Changing a minibinder against biotin carboxyl carrier protein

The target, from the biotin carboxyl carrier protein of bacterial acetyl-CoA carboxylase: MVVAQTPGGMLVPVAPTAPGAAAPPKTHLVDIKSPMVGTFYSAPEPGADPYVKAGSRVAAGQVVCIIEAMKIMNEIEAEVAGLVREVCVENAQPVEFGQPLFRVDPHA

The starting minibinder, 93 residues long: SSELEREYTEFFQRLDAIYEEAEKIVPEEELKEFRKEIKEEFNRLARIMMELLRIGGEDEERRKKLLEENKKLRAEILEKAEELLEEYRRRRQ

The two are predicted to dock like this:
């Protein structure tokens, strides 16, 4: 016996909703890049909360991470204000000169 | 540029090598004072590097001045590191 499917589960057709969450255009995101080779730390000391995370608002001049080289802790300041969209490096990972550390949306 | 990136990488490689040798013979308290002494130079170097990355080639006069200051700071930091190491090598003759 073949079980017939009924059309009773059909809903009123709706127009597709326009996608509301496209990635920001490239011209809107600004990278904060590492000015040096070293080890990235997201927080001022072990166990502390990170300086920033995705969703944080930053001001120009605000410390956002530390890059340690030769046991010298270099506080890295944001040179652009805006909303942090991405933290590109995990805590305690090595970074190279020019490596993106954060992506910031200055128009958000 | 790629030239700035190479020079900067070589600077850190050289400085790290000097510092690793210093760690073997320089007392920790003197290493701590050395790190304190050069911390301001490191902070200034980092700010210059960030500005260079930001402007790229858009302001040639400013870029040239920043490159010269970057080179001077790198040389000063290396000189201080080398002097520290040499001082303690003499003490261990």
């Amino acid at each position: 016996m073949v079980v017939a499917q009924t059309p009773g589960g059909m809903l009123v057709p709706v127009a597709p909703t326009a996608p509301g969450a496209a990635a920001p255009p490239k011209t809107h995101l600004v990278d904060i890049k590492s000015p040096m080779v070293g080890t990235f730390y997201s927080a001022p000391e072990p166990g502390a909360d990170p300086y920033v995370k995705a969703g944080s608002r930053v001001a120009a001049g605000q410390v956002v991470c530390i890059i340690e080289a030769m046991k010298i802790m270099n506080e890295i300041e944001a040179e652009v204000a805006g909303l942090v969209r991405e933290v590109c490096v995990e805590n305690a990972q090595p970074v190279e000169f020019g490596q993106p550390l954060f992506r910031v949306d200055p128009h958000a | 540029s790629s030239e700035l990136e190479r020079e900067y990488t070589e600077f850190f490689q050289r400085l790290d090598a000097i510092y690793e040798e210093a760690e073997k013979i320089v007392p920790e308290e003197e290493l701590k004072e050395f790190r304190k002494e050069i911390k301001e130079e490191f902070n200034r170097l980092a700010r210059i590097m960030m500005e260079l990355l930001r402007i790229g080639g858009e302001d040639e006069e400013r870029r040239k001045k920043l490159l010269e200051e970057n080179k001077k700071l790198r040389a000063e930091i290396l000189e201080k590191a080398e002097e520290l190491l040499e001082e303690y090598r003499r003490r261990r003759q």

Two binder helices lie across the target's strands and loops. The site includes hydrophobic target residues such as Pro35, Met36, Met70, Ile72 and Phe97, along with charged ones such as Lys71 and Glu79. All structures and outcomes here come from computation, with no assay behind them. Each mutant of the binder is made from and compared with the parent, the best design so far.

1. Would p.Phe12Trp with p.Leu53Phe help or hurt the predicted interaction? Help, and this mutant becomes the parent. Trp12 keeps the contacts with target Met36 and Ala69 and adds Val37. Phe53 still meets target Phe97 and Gly98 but also reaches Lys33, Ser34 and Pro35. Both larger side chains plausibly bury more surface, though neither can be credited alone.

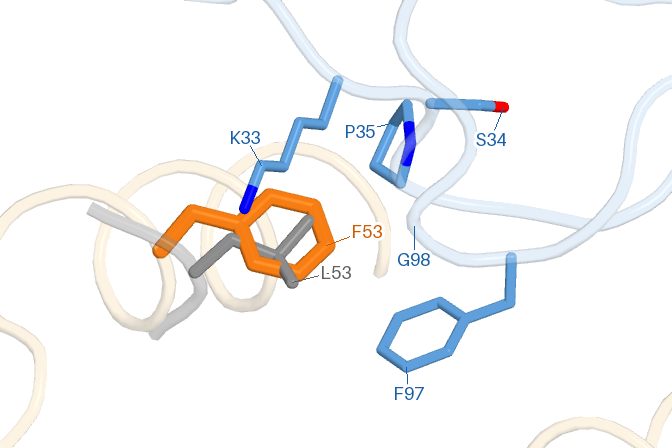
The p.Leu53Phe change, old side chain gray and new orange, with target Lys33, Ser34, Pro35, Phe97 and Gly98 in blue. Dashes in these pictures mark polar contacts in a single prediction; the description keeps to bonds found in a majority of the models.

2. Is p.Lys39Trp expected to increase affinity? No; a large decrease is expected. The parent's Lys39 hydrogen-bonds to the backbone of target Met73, whereas the mutant cannot be placed reliably on the target. A rigid ring may be a poor substitute for a flexible, charged chain here.

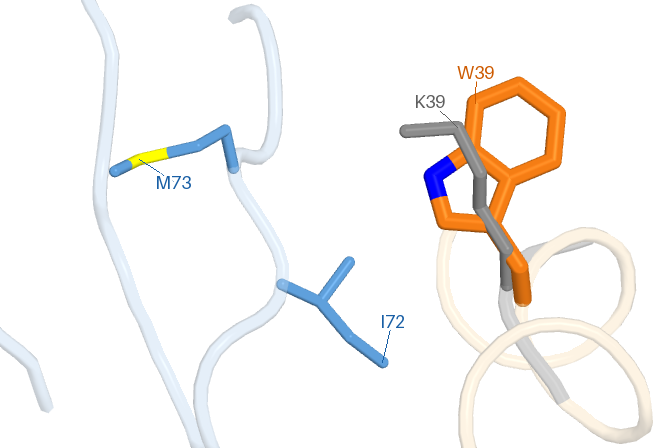
The p.Lys39Trp change beside target Ile72 and Met73.

3. Do p.Glu5His, p.Phe42Leu and p.Arg47Lys make a better binder? No, a worse one is predicted. His5 lies against target Phe97 as glutamate does, but Leu42 only grazes target Met70, Ile72 and Asn74, where phenylalanine packs. Lys47 loses arginine's faint contact with target Glu77. Thinner packing may contribute, but the changes are not separated.

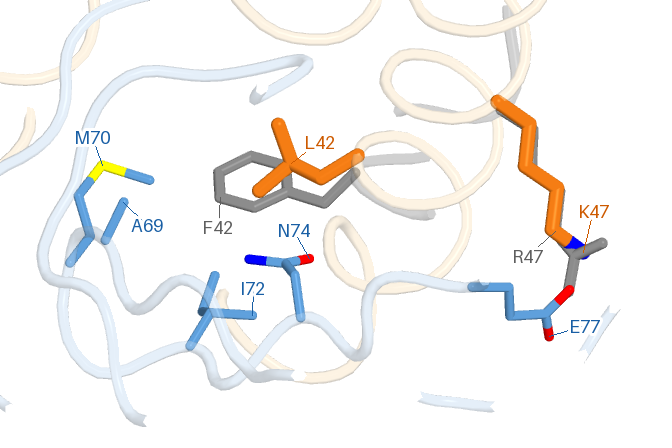
The p.Phe42Leu and p.Arg47Lys changes with target Met70, Ile72, Asn74 and Glu77.

4. How does p.Met50Trp rate in the prediction: helps, hurts, or neutral? It hurts badly. Met50 rests against target Pro35 and Glu79, and with tryptophan no dependable binding arrangement emerges. The space may suit a pliable chain better than a bulky ring.

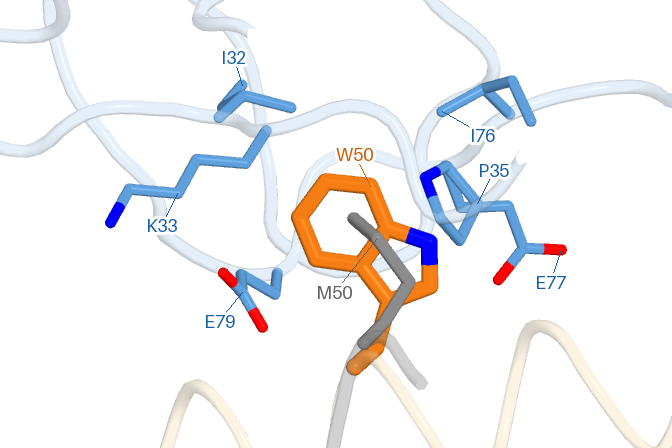
The p.Met50Trp change near target Pro35, Ile76 and Glu79.

5. Which label fits p.Arg35Tyr with p.Asn43Phe: beneficial, detrimental, or neutral? Strongly detrimental, as modelled. In the parent, Arg35 lies along target Lys71 and Ile72, while Asn43 brushes target Asn74. With both polar side chains made aromatic, the binder's placement is uncertain, leaving no new contacts to show which change is responsible.

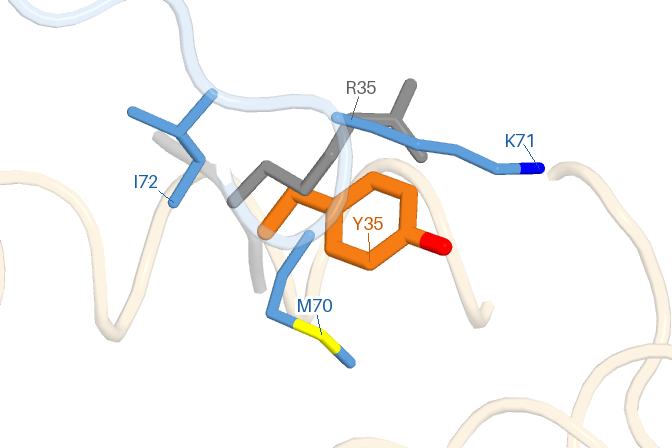
The p.Arg35Tyr change beside target Met70, Lys71 and Ile72.

6. Would p.Glu5Lys, p.Tyr8Trp and p.Met50Gln help or hurt the modelled interaction? Hurt. Lys5 and Trp8 stay against target Phe97, and Gln50 gains hydrogen bonds to target Glu79 and the Glu77 backbone. However, position 8 loses target Met36, Trp12 loses target Val37, and Lys39 loses its hydrogen bond. The new polar bonds apparently fail to offset those losses.

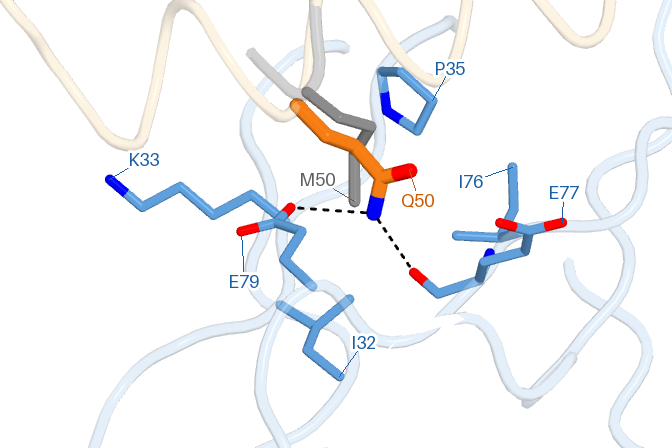
The p.Met50Gln change with target Pro35, Glu77 and Glu79.

7. Is p.Lys39Leu expected to increase affinity? No; a steep decrease is expected. Leucine's side chain cannot make lysine's hydrogen bond to target Met73, and the mutant finds no convincing position. As with tryptophan, a hydrophobic replacement seems unwelcome, though the missing bond need not be the cause.

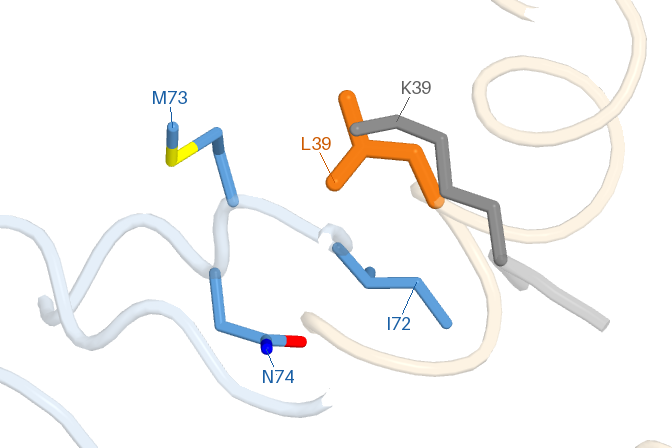
The p.Lys39Leu change near target Ile72, Met73 and Asn74.

8. Does p.Tyr8Met make a better binder? Yes, a far better one is predicted, and it becomes the parent. Tyr8 hydrogen-bonds to the backbone of target Pro35 and touches Met36 and Phe97; Met8 keeps only the Phe97 contact. The contacts do not explain the gain, although a slimmer, flexible chain might let the helix settle better.

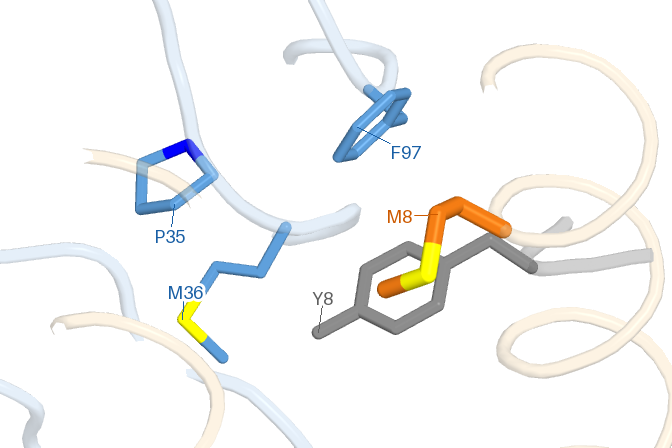
The p.Tyr8Met change with target Pro35, Met36 and Phe97.

9. How does p.Met50Arg with p.Phe53Tyr rate: helps, hurts, or neutral? It hurts predicted binding severely. Position 50 trades packing against target Pro35 and Ile76 for a salt bridge to Glu77 and contact with Glu79. Tyr53 loses target Lys33 and only skims Phe97 and Glu79, while binder Arg54 leaves target Glu79. Lost hydrophobic packing probably dominates, despite another new salt bridge from binder Glu23 to target Lys71.

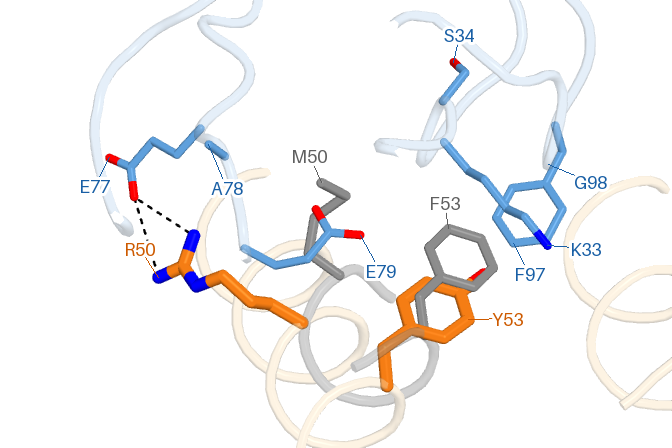
The p.Met50Arg and p.Phe53Tyr changes with target Lys33, Glu77, Glu79 and Phe97.

10. Is p.Ala46Met beneficial, detrimental, or neutral? Highly detrimental, by prediction. Alanine touches only target Pro35, while methionine also reaches Met36 and Asn74. Binder Phe53 gains target Pro35, but Arg54 loses target Glu79. The long side chain may disturb how the helix sits, so added contact need not mean a better fit.

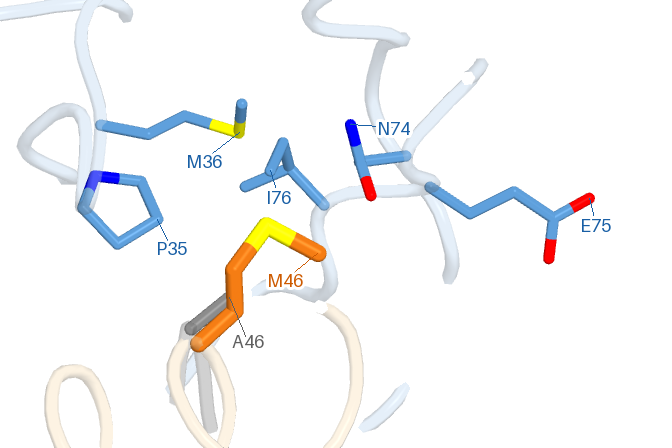
The p.Ala46Met change beside target Pro35, Met36 and Asn74.

11. Would p.Met50Ala help or hurt the computed interaction? Hurt. Methionine packs against target Pro35 and Ile76, whereas alanine scarcely reaches Glu79. Shortening the side chain probably leaves that hydrophobic patch uncovered.

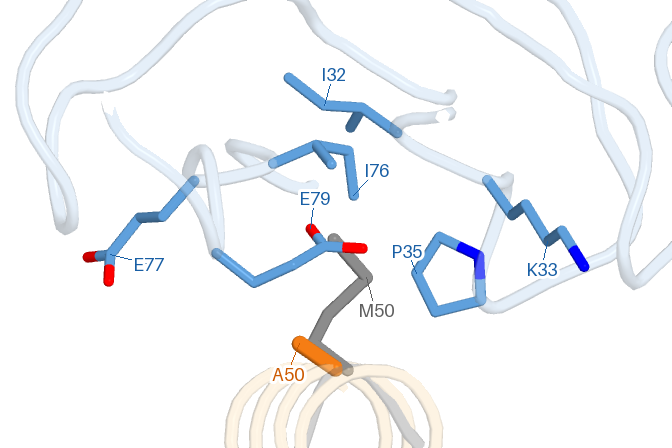
The p.Met50Ala change near target Pro35, Ile76 and Glu79.

12. Is p.Phe53Met expected to increase affinity? No; a large drop is expected. Met53 keeps target Lys33 and picks up Pro35 but gives up Phe97. Binder Lys39 also loses its hydrogen bond, and Arg54 its contact with target Glu79. Close packing between the two phenylalanine rings appears valuable.

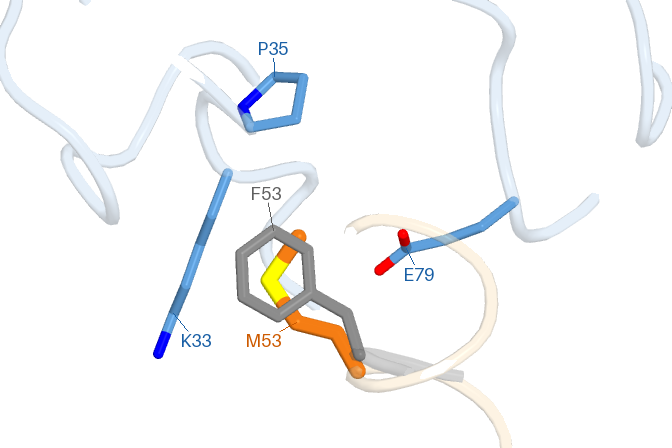
The p.Phe53Met change, with the old binder overlaid on the new pose, near target Lys33, Pro35 and Glu79.

13. Do p.Trp12Phe, p.Tyr19Lys and p.Arg35Lys make a better binder? No, a much worse one is predicted. Phe12 retains target Met36 and Val37, and Lys19 retains target Met70. Lys35 keeps target Ile72 but leaves Lys71, shedding both packing and a like-charge pairing, and binder Phe42 loses target Met70. Poorer coverage of that loop may matter, though no single change can be blamed.

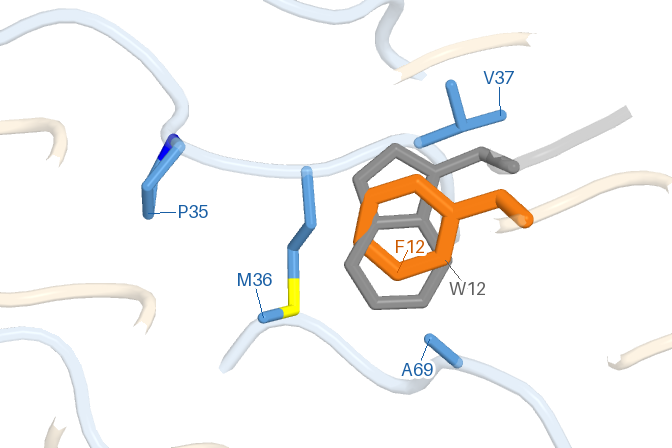
The p.Trp12Phe change with target Pro35, Met36, Val37 and Ala69.

14. How does p.Arg54Val rate: helps, hurts, or neutral? It helps predicted binding and is carried forward. Valine touches target Glu79 as arginine does, while binder Phe42 gains target Met36 and Phe53 gains target Ser34 and Pro35. The shorter chain may let these rings settle closer. Binder Lys39 loses its hydrogen bond to target Met73, suggesting that the bond itself is dispensable.

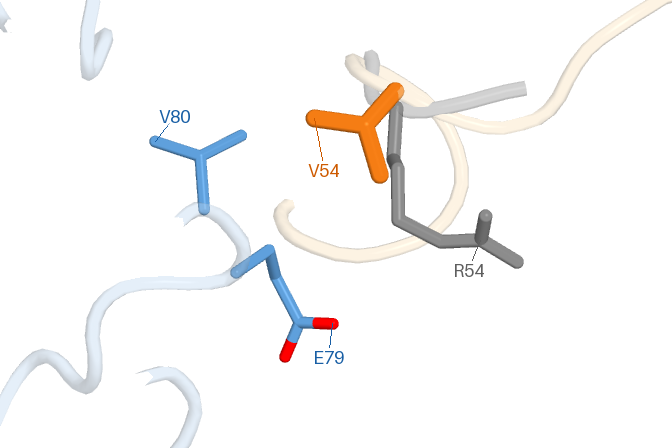
The p.Arg54Val change beside target Glu79 and Val80.

15. Which label fits p.Glu5His, p.Asp16Ile and p.Arg47Lys together: beneficial, detrimental, or neutral? Beneficial, as computed, and all three enter the parent. Ile16 packs against target Val37, whereas aspartate has no stable contact. His5 keeps target Phe97, and Lys47 now grazes target Glu77. Isoleucine's hydrophobic contact is a plausible explanation but is not isolated; the other two changes also appear in the unsuccessful mutant 3.

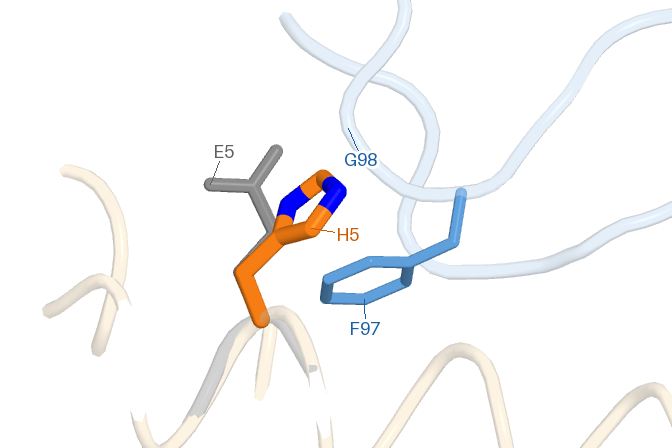
The p.Glu5His change with target Phe97 and Gly98.

16. Would p.His5Val, p.Leu15Tyr and p.Lys39Glu help or hurt the predicted interaction? Hurt. Val5 and Tyr15 keep target Phe97 and Met70 respectively, and position 39 still makes only glancing contact. Binder Trp12 and Ile16 gain target Ala69 and Met70 respectively, and Glu23 forms a salt bridge with target Lys71. Against this, binder Phe42 loses target Met36 and Met70. These mixed shifts offer no clear cause.

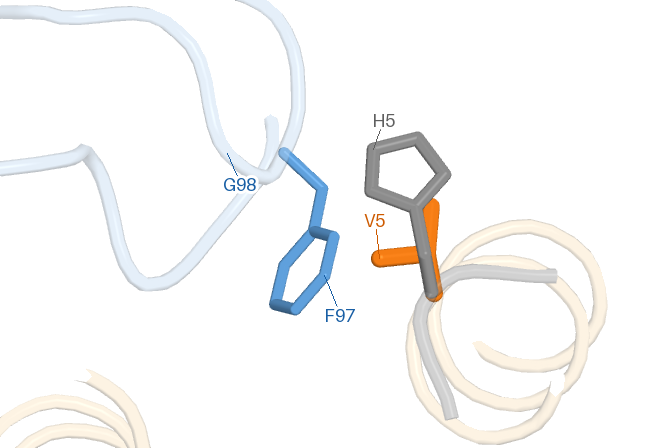
The p.His5Val change with target Phe97 and Gly98.

17. Are p.Phe42Ser, p.Ala46Ile and p.Met49Ile expected to increase affinity? No; about the same affinity is expected, so the parent stays. Ser42 gives up target Met36, Met70 and Ile72, while Ile46 adds target Met36 and Asn74, and Ile49 keeps target Pro35 and Phe97. Binder Trp12 gains a hydrogen bond to the target Pro35 backbone, and Glu23 a salt bridge to target Lys71. Gains and losses may cancel.

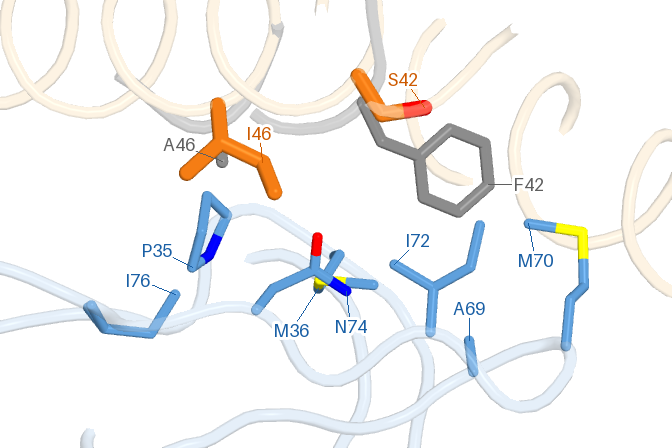
The p.Ala46Ile and p.Phe42Ser changes with target Pro35, Met36, Met70, Ile72 and Asn74.

The best design overall is mutant 15, predicted to bind far better than the start, with a confidently modelled interface. It carries p.Glu5His, p.Tyr8Met, p.Phe12Trp, p.Asp16Ile, p.Arg47Lys, p.Leu53Phe and p.Arg54Val.

Its sequence: SSELHREMTEFWQRLIAIYEEAEKIVPEEELKEFRKEIKEEFNRLAKIMMELFVIGGEDEERRKKLLEENKKLRAEILEKAEELLEEYRRRRQ

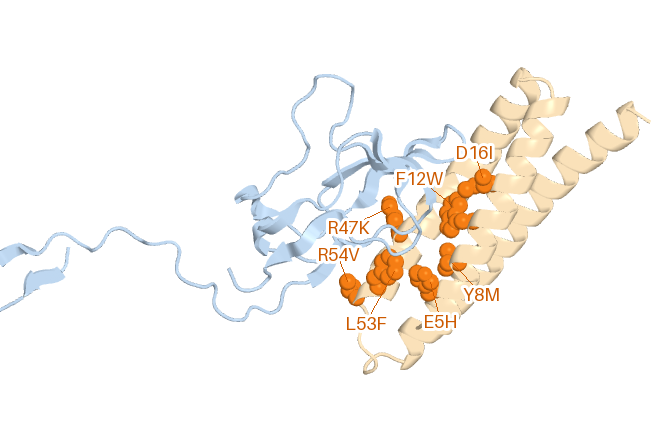
The whole final complex, target pale blue and binder pale orange, with side chains that differ from the start as orange spheres.

What does this target want from a binder? The predictions favor well-fitted hydrophobic packing. Around target Pro35 and Phe97, they prefer methionine at binder positions 8 and 50 and phenylalanine at 53, with a compact valine at 54 and further contacts from His5 and Met49. Binder Trp12 and Ile16, each introduced alongside other changes, cover the patch at target Met36 and Val37. Binder Leu15, Tyr19, Arg35, Ile38 and Phe42 lay aliphatic or aromatic surface along target Met70 to Ile72.

The predictions disfavor hydrophobic replacements for binder Lys39, a tiny or very bulky residue at 50, and methionine at 53. They also prefer alanine to methionine at 46, although isoleucine is tolerated in a mutant that shrinks Phe42 and changes Met49. Avoid trading packing for hydrogen bonds or salt bridges: no mutant that gains such bonds is predicted to beat its parent, while two that lose a hydrogen bond are.